# A minibinder for a bacterial alkaline phosphatase

The target was alkaline phosphatase from an uncultured Gammaproteobacteria bacterium, possibly a single domain of it.

Target sequence: MSVDVIQTGDANDNQLMGDDADNIIRGLAGDDTITGNQGDDALSGGLGSDTFDYNSNNDGHDIITDFNLSEGDKLDISDLIDYQSGDNLADFVGIENIGNDSIVHIDLDGAGSGQSYVSITLFNTTLSFEDLSNANALIVL

Starting binder sequence: QSLRDYFEEFNEVFPDKAKPLIQFLFHVIEEGDDPELAQKIMDQLAKNGSTKGKELAKRLKKLFQQLQEERRRRQ

Here is the predicted structure of the unmutated complex.
């Protein structure tokens, strides 16, 4: 089968980092931190409270295969956006539900000026912006 | 029809944007360590997509059931 870089954690808390290729990254059990970096990545946190870390080195379109608010999964966009006290987070983050998936759109400048943005597909997961906000699932600083 | 044959057919039938999910699915099926996640992905692919894609996903689900049965017998 065609295989890009594959990383698989264990039952412990792991920090897993992809490269510029299309990666498959699986945290399995434990509270993991997963960074896909560039490329079109397929990410799985597995069981536990997992953090999907996004920074200024991101492009492409990632799919998170098992995002789960009830397990405490989070998106860390603190290095991706310049969010400050007094800003409206809804200017940076929008959610579109398509079929059974949620697409998280991150507008890097928060103003809708036509700048590039990051999109993250939460596979088979239907969430609203308020669901993410109420669960403190967005790490912005 | 082998797992490798299905992987090739999926990549021909599904759009390019689904390729990361397809690669992930076939990796998980091959490892056999998360059958519930593999099943959820196949269920969604069997429900959504072109007529050919839906047919492929349903046949893959049958192969997957056979693989899981064989794996249980070997334990």
């Amino acid at each position: 089968m065609s295989v890009d870089v594959i990383q698989t954690g264990d039952a412990n808390d792991n920090q897993l980092m992809g490269d510029d290729a299309d990666n498959i990254i699986r945290g399995l059990a434990g509270d993991d931190t997963i960074t896909g970096n560039q490329g079109d990545d397929a990410l799985s946190g597995g069981l536990g409270s997992d953090t999907f870390d996004y920074n200024s080195n991101n492009d492409g379109h990632d799919i998170i295969t098992d995002f789960n608010l009830s397990e405490g999964d989070k998106l860390d966009i603190s290095d991706l956006i310049d969010y400050q006290s007094g800003d409206n987070l809804a200017d940076f983050v929008g959610i579109e539900n398509i079929g059974n998936d949620s697409i998280v759109h991150i507008d890097l400048d928060g103003a809708g000026s036509g700048q590039s943005y990051v999109s993250i597909t939460l596979f088979n997961t239907t969430l609203s912006f308020e669901d993410l906000s109420n669960a403190n699932a967005l790490i912005v600083l | 029809q082998s797992l490798r044959d299905y992987f090739e057919e999926f990549n021909e039938v599904f759009p390019d944007k689904a390729k990361p999910l397809i690669q992930f699915l076939f990796h998980v099926i091959e490892e056999g360590d998360d059958p519930e996640l593999a099943q959820k992905i196949m269920d969604q692919l069997a429900k959504n997509g072109s007529t050919k894609g839906k047919e492929l996903a349903k046949r893959l689900k049958k192969l997957f059931q056979q693989l899981q049965e064989e794996r249980r017998r070997r334990q």

All structures and binding effects described here were predicted by computation, and none was measured in a laboratory.

## The edges of the interface

Round 1 swapped N48->L in the binder's helix 3, and predicted affinity fell. The asparagine had only brushed target N100, and leucine kept no lasting contact. A polar side chain may suit this position better, though so faint a contact explains little.

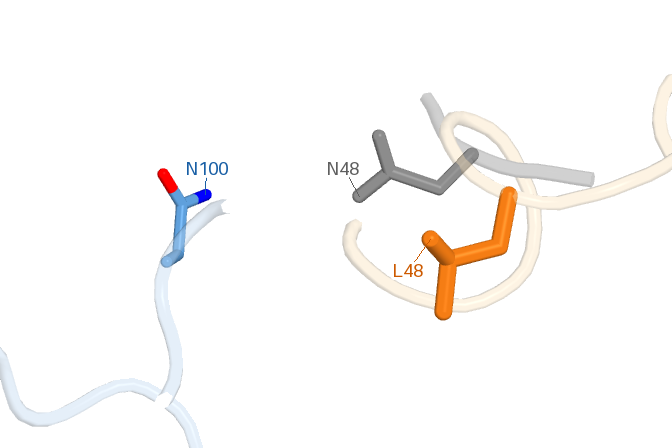
N48->L near target N100, with the old side chain in gray, the new one in orange and target residues in blue. These views use one predicted model apiece and draw its polar contacts as dashes; only those that persist from model to model count as bonds in the text.

With E31->D in helix 2, the design in round 2 ranked worse than the starting binder, still the current lead. Glutamate had grazed target R26, whereas the shorter aspartate formed a salt bridge with it. The contacts do not explain the loss, but they show that a new charge pair need not help.

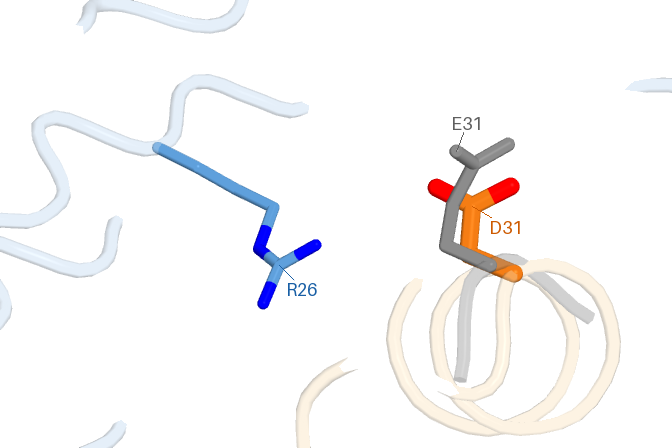
E31->D beside target R26.

## Helix 2 and the target's strands

Round 3 combined P20->N, F26->Y and D33->N, and ranked far worse. The variant could not be placed reliably on the target. Binder P20 had rested against target D40, F26 had made no consistent contact, and D33, in a loop, had formed a salt bridge with target R26. Neutralizing D33 may have mattered, but the swaps were not separated.

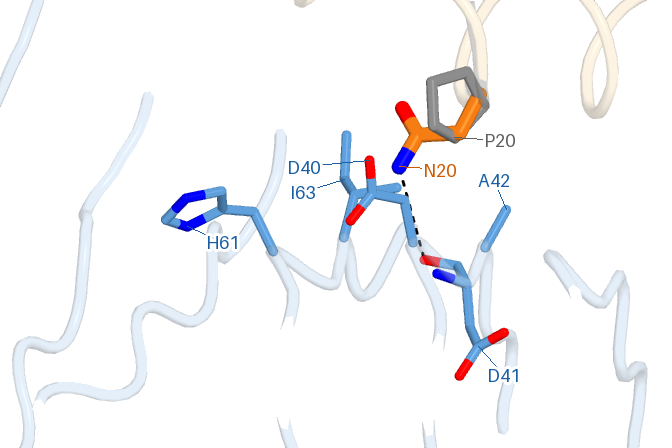
P20->N with target D40, D41, A42, H61 and I63.

In round 4, the same positions received P20->S, F26->I and D33->R. Predicted affinity fell steeply, again without a dependable binding arrangement. Arginine at binder position 33 could repel target R26. Both this round and the previous one also replaced proline with a polar residue and altered binder F26, so charge was only one possible cause.

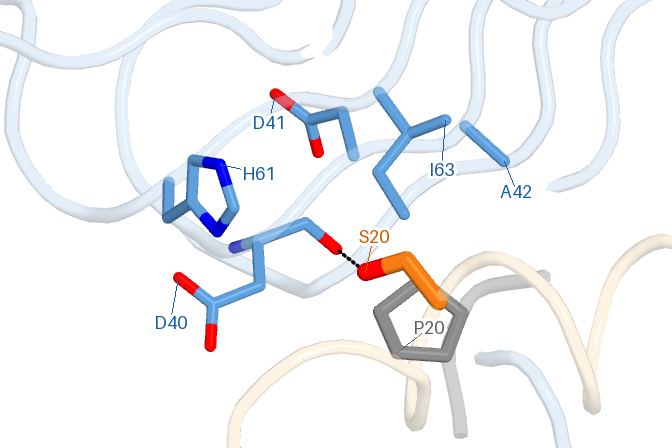
P20->S with target D40, D41, A42, H61 and I63.

The swaps Q23->L, E30->V and Q44->Y in round 5 gave a design predicted to bind much more weakly, with its position on the target uncertain. Binder Q23 had skimmed target S2 and I24, and E30 had skimmed M1. In helix 3, Q44 had hydrogen-bonded to target D101 while lying against F123. Tyrosine may have fitted poorly there, although any of the swaps could have contributed.

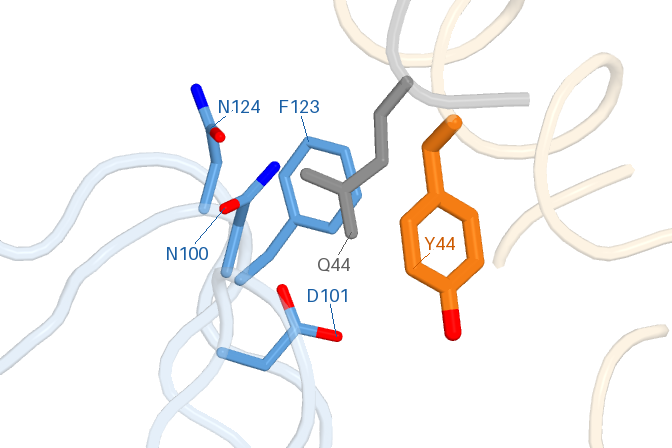
Q44->Y with target N100, D101, F123 and N124.

Round 6 tested H27->T, which ranked worse. The histidine ring in helix 2 had sat against target I6 and I24, while threonine made only glancing contact with these and V3. The smaller side chain probably covered the nonpolar patch less well. A new salt bridge between binder E31 and target R26 did not make up the difference.

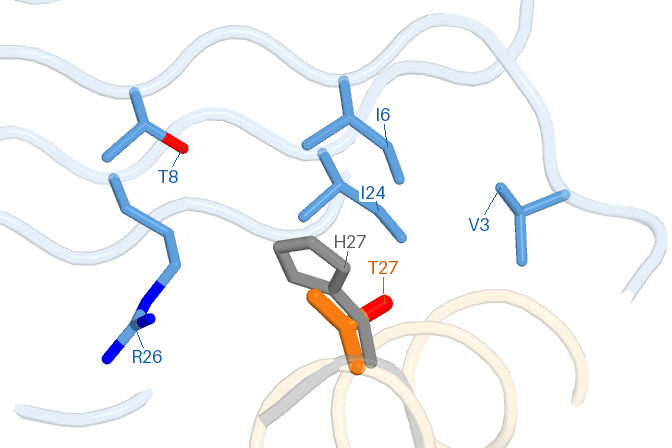
H27->T with target V3, I6, T8, I24 and R26.

Predicted affinity rose with P20->M in round 7. Proline had contacted target D40, and methionine kept that contact while extending to D22 and A42. Its long, flexible side chain probably filled space that the compact proline left open. This design became the current lead, and M20 was carried forward.

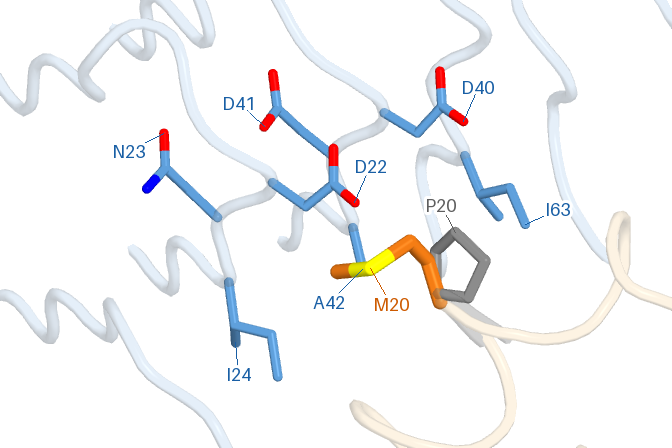
P20->M with target D22, N23, I24, D40, D41, A42 and I63.

## Along helix 2 and into helix 3

Round 8 introduced F26->V, E31->D and K40->N, and ranked far worse than the current lead. Binder position 26 stayed clear of the target, and D31 again paired with target R26. In helix 3, replacing K40 removed light contacts with target F123 and N124, while binder K17 newly settled against target H61. E31->D had been unfavorable alone, and the loss of the F26 ring might have disturbed the binder's own fold, but their shares here were unknown.

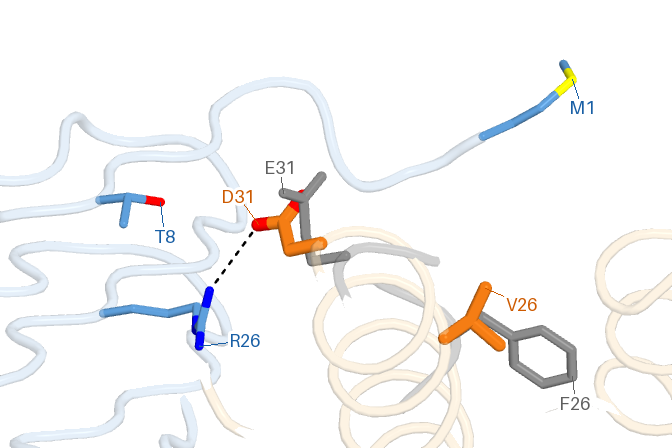
E31->D and F26->V with target M1, T8 and R26.

For K17->Y, V28->W and Q44->L in round 9, predicted affinity dropped sharply and no trustworthy complex emerged. Binder K17 and V28 had only grazed target I63 and R26, respectively, so the large rings may have lacked room. Leucine also could not supply the hydrogen bond that Q44 had made to target D101. No single swap could be blamed.

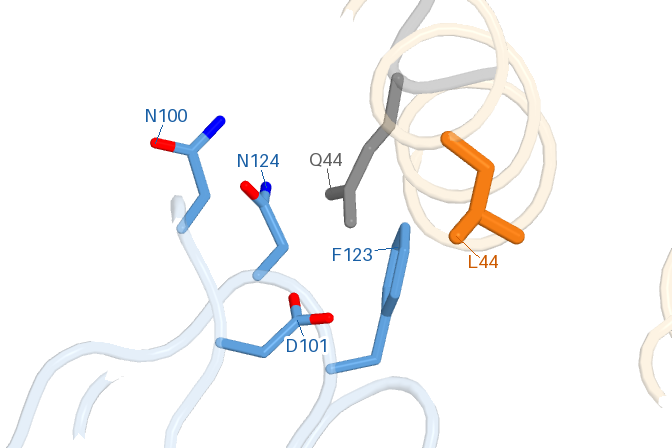
Q44->L, with the variant laid onto the earlier design's pose, beside target N100, D101, F123 and N124.

Round 10 made only K17->L, and the binder was predicted to bind far more weakly. Its placement became unreliable, an effect that the lysine's faint contact with target I63 does not explain. Positive charge may help near this acidic target, which would also fit the previous round, where tyrosine replaced K17.

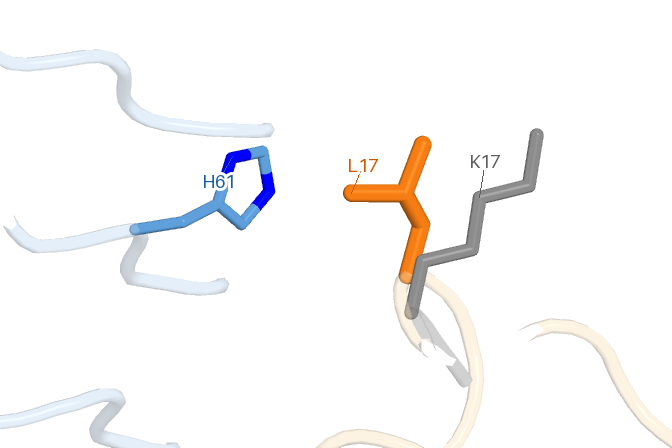
K17->L near target H61.

R4->Y, M20->P and Q23->E together ranked worse in round 11. Binder position 4, in helix 1, had no regular contact before or after. Restoring proline gave up target D22 and A42, leaving D40, and binder position 23 traded close contact with target V3 for a slight one with I24. The result agreed with the benefit of methionine in round 7, though the other swaps may have added to the loss.

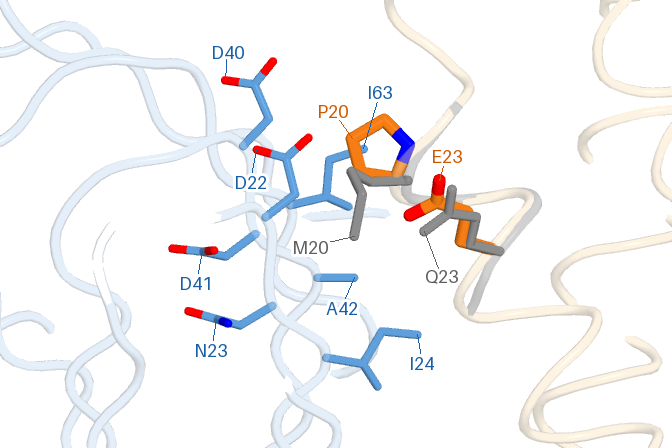
M20->P and Q23->E with target D22, N23, I24, D40, D41, A42 and I63.

In round 12, F24->H caused a large fall in predicted affinity. The binder's phenylalanine had nestled among target I24, R26, A42, S44 and T65. Histidine lost R26 and S44, and binder H27 also came away from target I24. The smaller, more polar ring apparently filled this site poorly and loosened the neighboring packing.

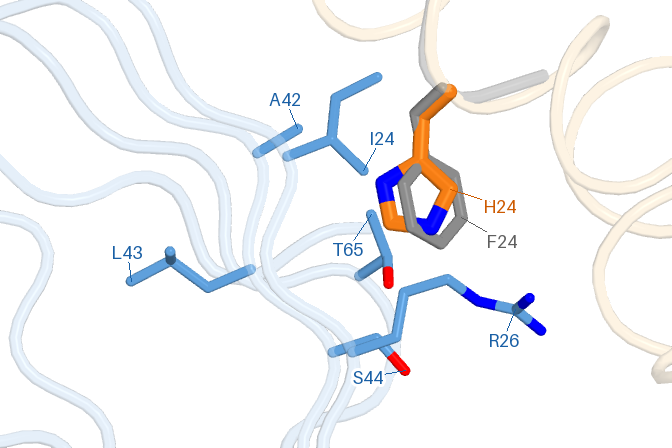
F24->H with target I24, R26, A42, L43, S44 and T65.

## Helix 3 facing T65 and D101

Round 13 swapped L37->Y, and the design ranked worse. Leucine had leaned on target T65. Tyrosine kept that contact and added hydrogen bonds to T65, including its backbone, so the contacts alone do not account for the decline. The bulkier ring may have been awkward to accommodate.

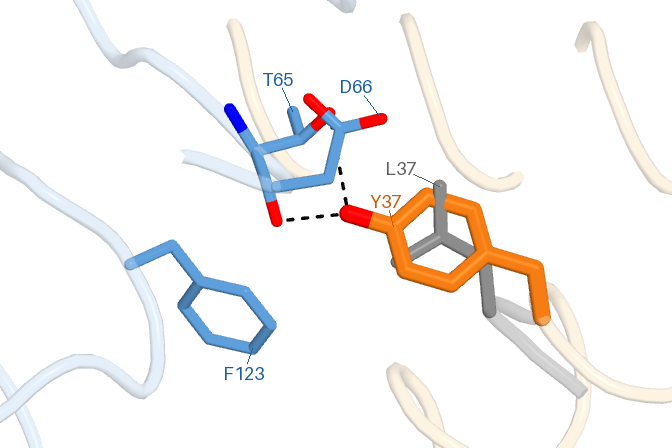
L37->Y with target T65, D66 and F123.

With L37->Q in round 14, predicted affinity was essentially unchanged, and the current lead kept its leucine. Glutamine replaced the packing against target T65 with a hydrogen bond. Taken with the tyrosine result, this suggested that moderate size mattered more here than polarity.

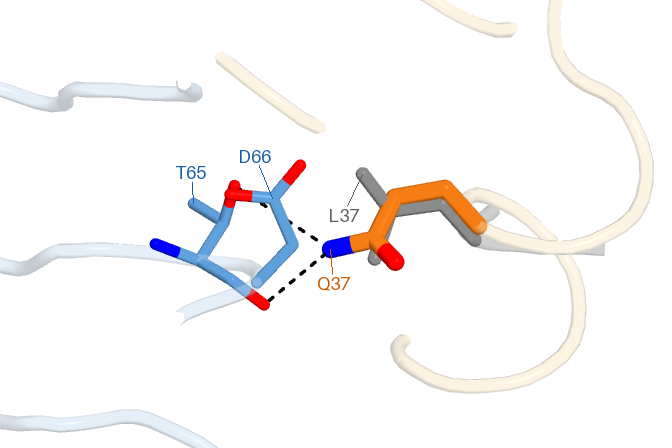
L37->Q with target T65 and D66.

Round 15 brought together M20->Y, L37->A and Q44->H, and ranked far worse, with no clear binding geometry. Each swap altered an established contact: binder M20 with target D22, D40 and A42, L37 with T65, and Q44 with D101 and F123. Rigid rings in place of flexible chains, or a gap left by alanine, could have been responsible.

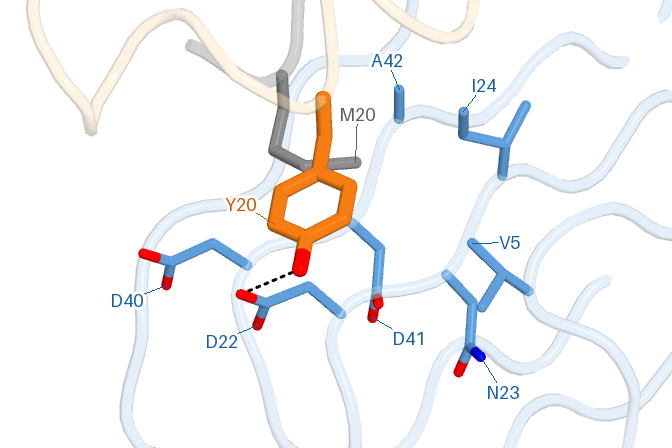
M20->Y with target V5, D22, N23, I24, D40, D41 and A42.

The design in round 16, carrying A18->Y, Q44->R and A57->V, was predicted to bind more tightly and became the current lead. Arginine turned the hydrogen bond with target D101 into a salt bridge and still lay against F123. Binder position 18 in helix 2 and position 57 in helix 4 made no sustained target contact before or after. R44 was thus the likeliest source of the gain, but it was never tested alone, and the other swaps may have acted through the binder's fold.

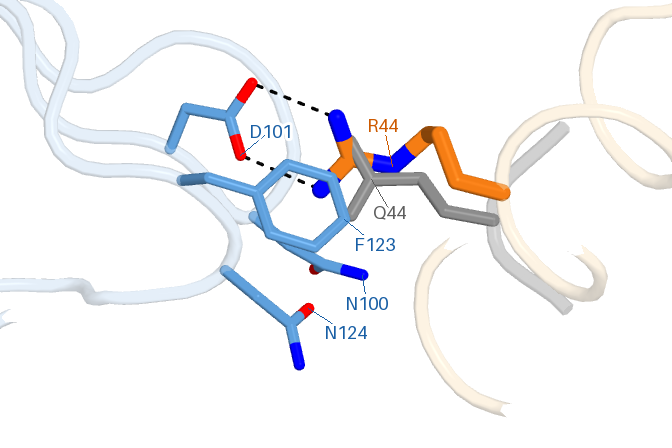
Q44->R with target N100, D101, F123 and N124.

## The whole interface

The best design overall came from round 16 and carried A18->Y, P20->M, Q44->R and A57->V. It ranked far better than the starting binder, and its interface was predicted with confidence.

Final binder sequence: QSLRDYFEEFNEVFPDKYKMLIQFLFHVIEEGDDPELAQKIMDRLAKNGSTKGKELVKRLKKLFQQLQEERRRRQ

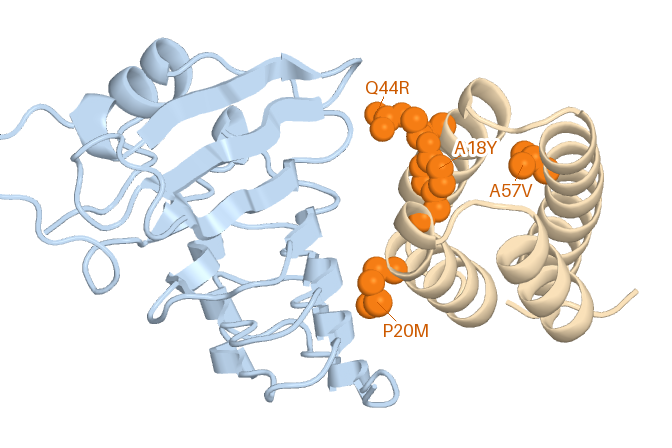
The final complex, with the target in pale blue, the binder in pale orange and side chains that differ from the start as orange spheres.

The predictions favored a helix 2 that covered the target's strands closely. That meant a large nonpolar ring at binder F24, a flexible methionine at position 20 reaching target D22, D40 and A42, and histidine rather than threonine at position 27, against target I6. Binder L21 and I41 supplied nonpolar contact with target F123, and position 37 accepted leucine or glutamine beside target T65.

Around this core, the favored design paired binder D33 with target R26 and binder R44 with target D101, although neither pair was tested in isolation. Binder D34 remained close to the like-charged target D66, a possible repulsion that went unexplored.

The predictions argued against shrinking binder F24 or H27, putting tyrosine at position 37, or replacing K17 or N48 with leucine. Nor did they reward every added polar bond, since D31 and Y37 each gained such contacts and ranked worse. They favored side chains whose size and reach fitted the site, with polar bonds supporting that fit.